# Side-chain replacements at the interface of a nanobody and a mycobacterial SnoaL-like domain protein

The starting design is a 116-residue nanobody modelled against a SnoaL-like domain protein from Mycobacterium.

Target sequence: MQQYTPDVEYVEHAAGTMRGRDEVLAWIRKTMSTFPGSHMVAFPALWSVIDEPTGRIICELDNPMKDPGDGTVISATNITILTYAGDGLWCRQEDIYNPLRFVRAAMKWCKKAEQLGTLDEDAARWMRQYGGDK

Starting nanobody: QVQLQESGGGLVQAGGSLRLSCAASGNISDVILIGWYRQAPGKEREFVAGILLSLPIYADSVKGRFTISRDNAKNTVYLQMNSLKPEDTAVYYCAAQEIAPLFRYWGQGTQVTVSS

In silico complex, binder last:
Amino acid sequence: MQQYTPDVEYVEHAAGTMRGRDEVLAWIRKTMSTFPGSHMVAFPALWSVIDEPTGRIICELDNPMKDPGDGTVISATNITILTYAGDGLWCRQEDIYNPLRFVRAAMKWCKKAEQLGTLDEDAARWMRQYGGDK
Amino acid sequence: QVQLQESGGGLVQAGGSLRLSCAASGNISDVILIGWYRQAPGKEREFVAGILLSLPIYADSVKGRFTISRDNAKNTVYLQMNSLKPEDTAVYYCAAQEIAPLFRYWGQGTQVTVSS
């Protein structure tokens, strides 16, 4: 079942605020199926704290990209704030990050994969967009 | 990624006690909430108790009767259930929730039956 409340609010740096489970799930599906999100393999927490009076978890997440072929780890980090609503459910998520660091990490991954002969078409298309036009 | 194995369920008289255990294995470093849900016949699964990072949290219906604890060395979460009532009868599920994605892993469940 859904880990979000039905009226969840998801605040995302580029897309703005999504409201309700359907909008949030659609956004998550899109971001996880589109480069560079499709090439991020895990989201380990580097640290986390709880703000008990407000019911918030604050964490820094790593976003390592999959191995381009030589064991190199390329990543960027973000801050996530989750608001607990009780009963094992979350009512708000905010993802806070520097978009330029994510673009640089993704570009570094693309250039490494190109050198290694492992660059796939989705990543190549993304690199052409950010290398010449935005 | 996270596997959860419950034990300790059974039949007990009203007013009695049981202790449930949940052994966690796999990559648990990203788990932010681990604890227990329960599901009575014909009802939705409901939260019972959990450990949110280091903070024990409880559903109102079990506060003061149930105590959750964690043995980090064994990666095991315990639910001590005292003063049991027939309405506590349910299948109890261990659950672990990662921070990102907010994914929840479930155990297979253990039956608790409280007779009057």

Residues are numbered sequentially along each chain, not by an antibody scheme. All structures and binding outcomes here are computed predictions, and none has been measured.

The nanobody's CDR2 lies across target strand residues V49, I50, I57 and Y84. Its CDR3 reaches the target's Q3, Y4, F43, L82 and W90, while CDR1 meets target A45 and W90, and framework residue F47 rests on target D87 and G88. Each design is made from the current lead, the best so far, and compared with it.

## The CDR2 and CDR3 contact surfaces

With L53->N/L102->P, predicted binding to the target gets worse. N53 hydrogen-bonds to target S48 but gives up leucine's packing on target V49 and I57. P102 touches target I28 but leaves L82 and W90. Both replacements shed hydrophobic contacts, so either could be responsible.

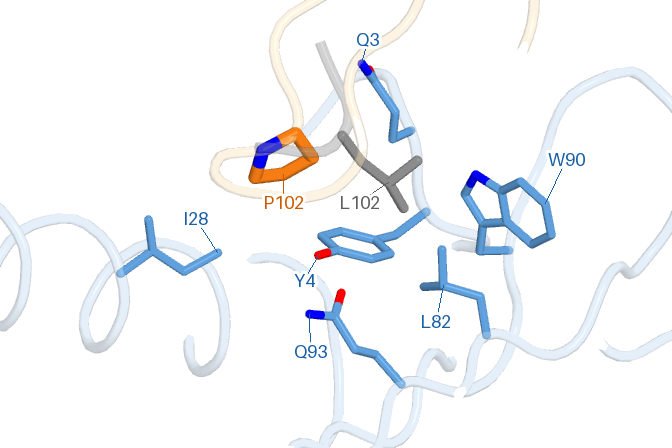
L102->P among target Q3, Y4, I28, L82 and W90, with the old side chain gray, the new one orange and target residues blue. Dashes in these pictures mark polar contacts in a single prediction; the discussion ignores those that don't recur across predictions.

The predicted affinity conferred by P101->L/L102->Q trails that of the current lead. L101 packs on target F43 as proline does. Q102 adds hydrogen bonds to target Q3 and Y4 but loses L82 and W90, suggesting that polar bonds compensate poorly for this nonpolar packing.

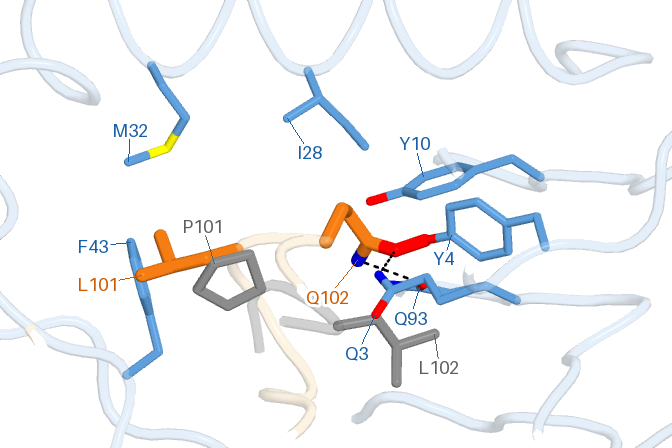
P101->L/L102->Q near target Q3, Y4, I28 and F43.

Incorporating L55->F is expected to reduce affinity sharply. The ring touches the same target residues, I50 and E52, but binder L52 loses target Y84, binder L53 loses target I50, and binder Q97 loses its hydrogen bond to target W90. The extra bulk probably displaces the binder.

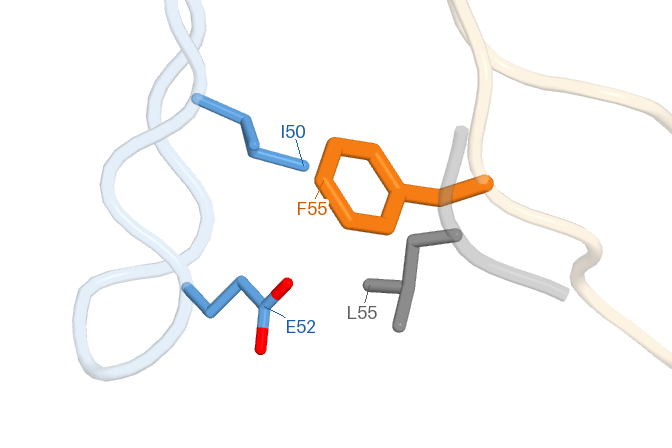
L55->F beside target I50 and E52.

The binder bearing L53->M is predicted to engage the target more tightly than the current lead does. Methionine keeps target V49, I50 and I57 and adds S48, plausibly because its flexible, unbranched chain follows the strand more closely. Binder I32 also gains target I57, although binder L102 loses a backbone hydrogen bond. This design becomes the current lead.

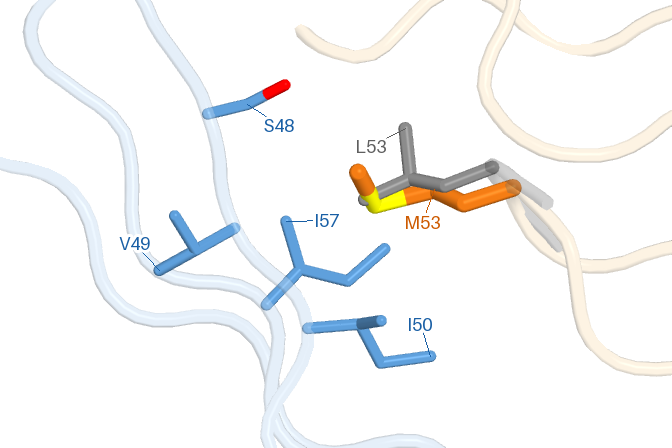
L53->M against target S48, V49, I50 and I57.

When it comes to L33->Y/L55->K/A59->Y, modelled binding gets far worse. Binder L33 and A59 only graze the target in the lead, whereas L55 packs on target I50 and E52. The variant has no reliable placement, so contacts cannot distinguish the effect of two large rings from that of a new charge.

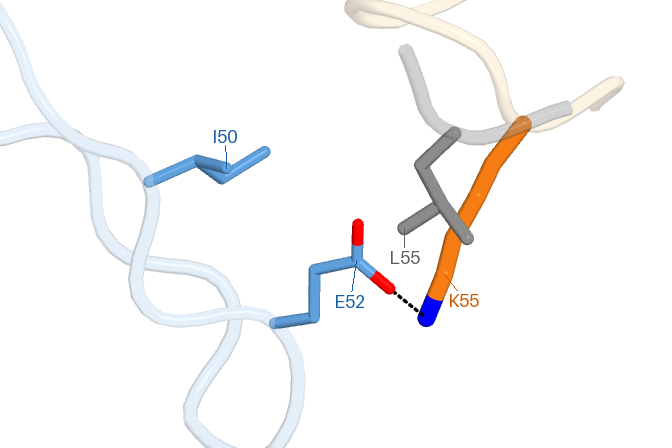
L55->K with target I50 and E52.

## The loops at target F43 and its neighbours

The computed affinity conferred by S54->T/P101->F roughly equals that of the current lead, which is retained. Where proline now only brushes target Q3, F101 packs on target I28, M32 and F43. However, T54 makes no persistent contact, much like the serine that skims target E52, and binder D30 loses its hydrogen bond to target A45. Gains and losses may cancel.

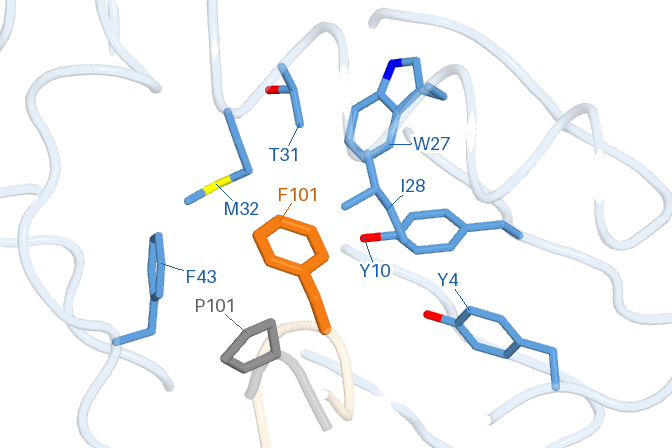
P101->F among target Y4, I28, M32 and F43.

Incorporating D30->S is predicted to reduce affinity. Aspartate packs on target P44 and hydrogen-bonds to the backbone of A45, and serine trades both for one bond to the target's F43 backbone. It may be too short to span this loop.

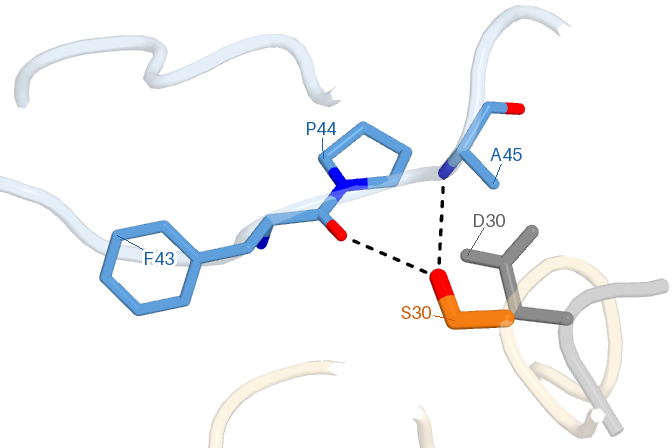
D30->S beside target F43, P44 and A45.

The binder bearing D30->N/P101->F is expected to engage the target more tightly than the current lead does. N30 preserves aspartate's contacts and adds a bond to the target's F43 backbone, consistent with an amide that can both donate and accept hydrogen bonds. F101 again covers the hydrophobic target residues I28, M32 and F43. Neither replacement is tested alone, and both are carried forward.

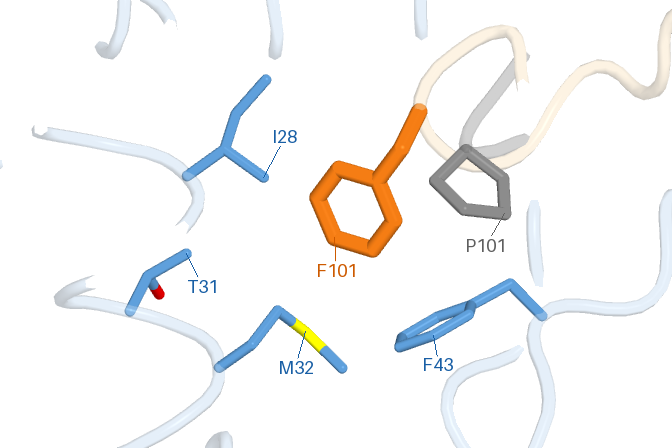
P101->F among target I28, T31, M32 and F43.

## The hydrophobic surface around target L82, Y84 and W90

For L55->F/L102->Y, predicted binding gets far worse. Y102 reaches target I28 and hydrogen-bonds to Q93 but abandons L82 and W90. F55 keeps leucine's partners, while binder L52 loses target I50. Since F55 alone already brings a large predicted loss, the tyrosine's share is uncertain.

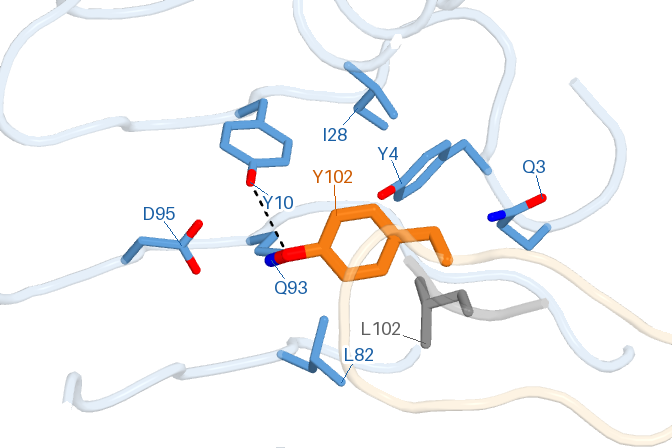
L102->Y among target Q3, Y4, I28, L82 and Q93.

The modelled affinity conferred by I57->V/E98->D/I99->V exceeds that of the current lead, and all three replacements are kept. Each removes one carbon. V57 still packs on target Y84, D98 lacks a lasting contact just as glutamate does, and V99 only grazes target C59 and L82, on which isoleucine packs. These contacts do not explain the gain.

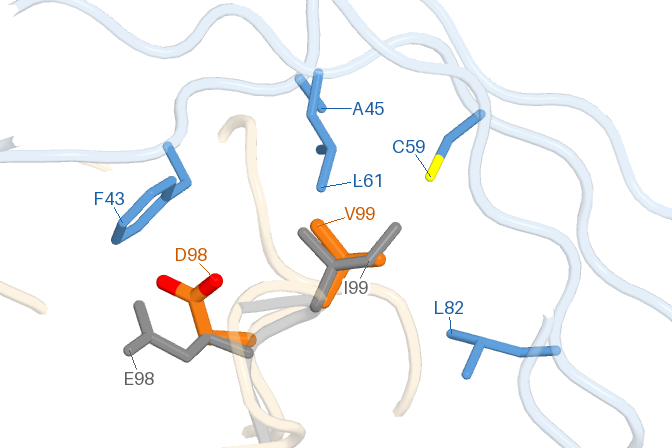
E98->D/I99->V near target F43, A45, C59, L61 and L82.

Incorporating S29->W/L52->I/Q97->L is expected to lower affinity. W29, like serine, hardly meets target A45, and I52 retains all of leucine's partners. L97 still packs on target W90 but cannot hydrogen-bond to it, and binder R104 loses its bond to the target's G88 backbone. These polar losses offer the likeliest explanation.

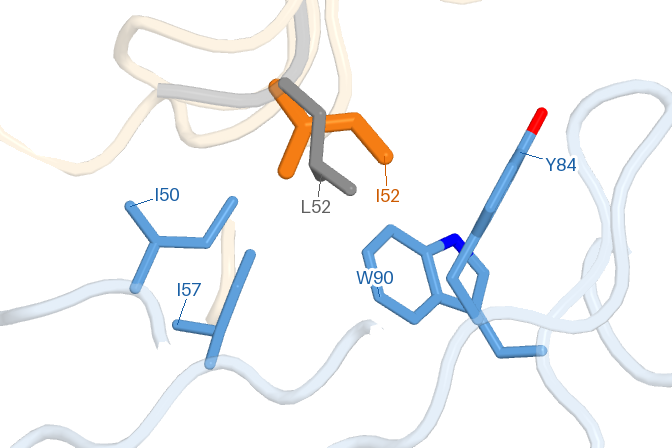
L52->I among target I50, I57, Y84 and W90.

The binder bearing L52->N is predicted to engage the target far less tightly than the current lead does. Leucine sits among target I50, I57, Y84 and W90, whereas the asparagine variant cannot be positioned with confidence. An amide of similar size probably pays to shed its water without finding suitable partners in this largely nonpolar site.

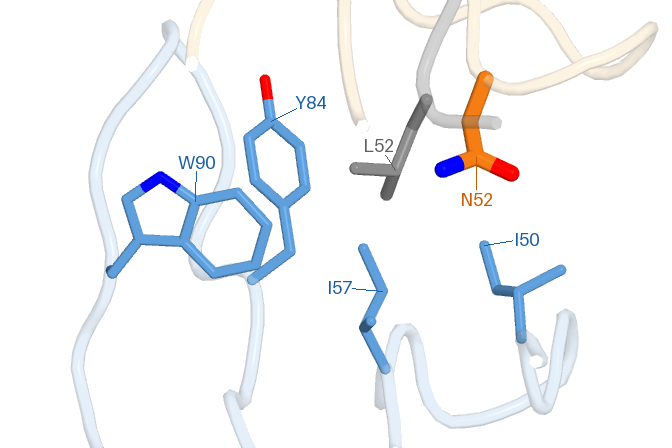
L52->N laid onto the earlier design's pose, with target I50, I57, Y84 and W90.

## The polar contacts and the packing beside them

With S54->A/Q97->L, computed binding gets worse. Alanine removes the hydrogen bond that S54 makes to target E52 in the lead. L97 again forfeits the bond to target W90, and binder R104 again loses the one to target G88. The repetition implicates Q97 in a small polar network, without isolating its effect.

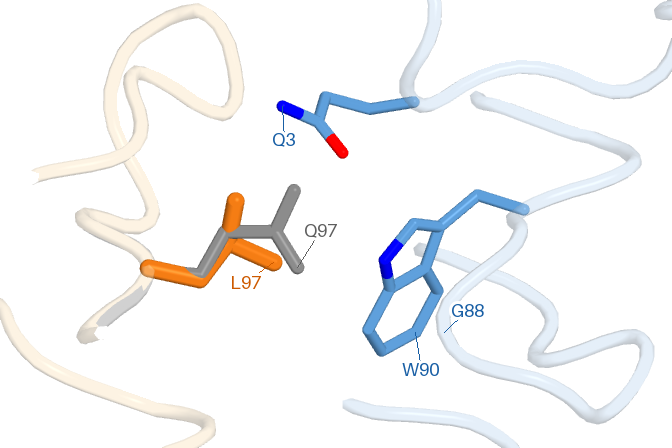
Q97->L near target Q3, G88 and W90.

The predicted affinity conferred by M53->L/R104->Q about equals that of the current lead, which stays in place. Leucine now reaches the same four target residues as methionine, so methionine's earlier advantage may depend on context. Q104 keeps target Q3 but loses the bond to the G88 backbone. Binder Q97 forms one there instead, perhaps compensating.

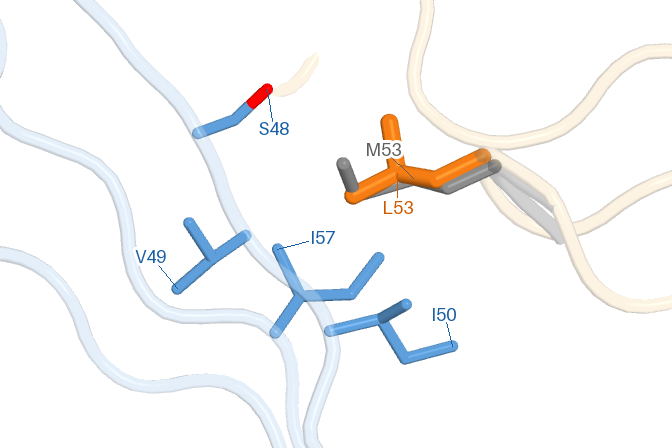
M53->L against target S48, V49, I50 and I57.

Incorporating L52->V/A59->K/L102->T is expected to cut affinity severely. V52 falls short of target W90, T102 holds none of leucine's contacts, and K59, like alanine, only skims target D87. Shortening both leucines strips packing from target W90, a plausible source of the loss.

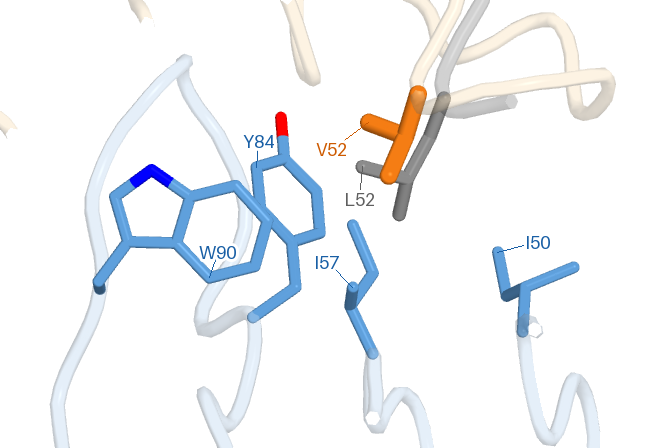
L52->V among target I50, I57, Y84 and W90.

The binder bearing L102->Q/R104->Y is predicted to engage the target less tightly than the current lead does. Q102 exchanges target Q3, Y4, L82 and W90 for F43 alone. Y104 keeps target Q3 and adds M1 but loses the bond to G88. Binder F101 also leaves target I28 and M32, suggesting that CDR3 shifts.

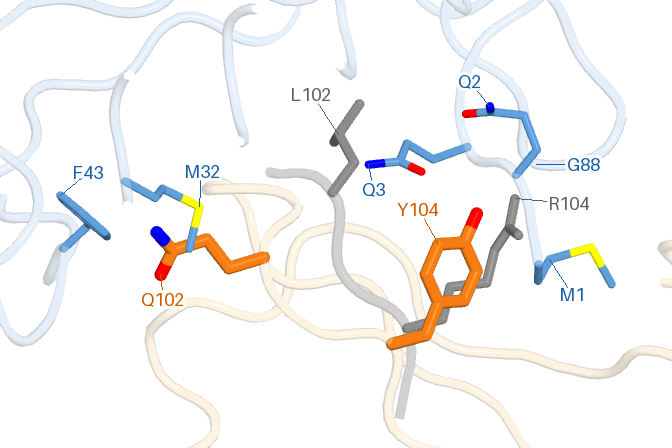
L102->Q/R104->Y with the old binder laid onto the new pose, near target M1, Q3, M32, F43 and G88.

## What the target asks of a binder

The best design overall carries D30->N/L53->M/I57->V/E98->D/I99->V/P101->F. Its interface is modelled with confidence, and its predicted binding is far better than that of the starting design.

Final nanobody: QVQLQESGGGLVQAGGSLRLSCAASGNISNVILIGWYRQAPGKEREFVAGILMSLPVYADSVKGRFTISRDNAKNTVYLQMNSLKPEDTAVYYCAAQDVAFLFRYWGQGTQVTVSS

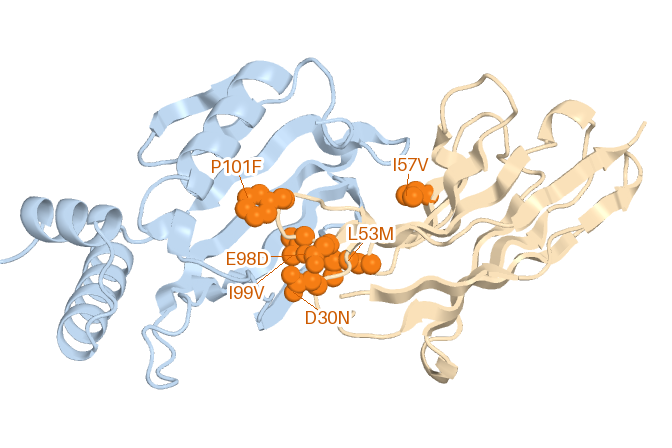
The final complex, with the target pale blue, the binder pale orange and side chains that differ from the start as orange spheres.

The predictions favor medium-sized aliphatic side chains on the target's strands: leucine at binder position 52 against target I50, I57, Y84 and W90, methionine or leucine at 53, and leucine at 55. They also favor binder L102 against target L82 and W90. Every design replacing it loses those contacts and fares worse, although always alongside other replacements.

Around this core, the favored arrangement pairs binder F101, on target I28, M32 and F43, with binder N30, bonded to the backbone of target F43 and A45. It also retains the hydrogen bonds from binder S54 to target E52 and from binder Q97 to target W90. The shorter residues at binder positions 57, 98 and 99 are favored only as a group.

The clearest things to avoid, each predicted to weaken binding on its own, are asparagine at binder position 52, phenylalanine at 55 and serine at 30. More generally, the predictions discourage trading hydrophobic packing on the target's strands for new hydrogen bonds.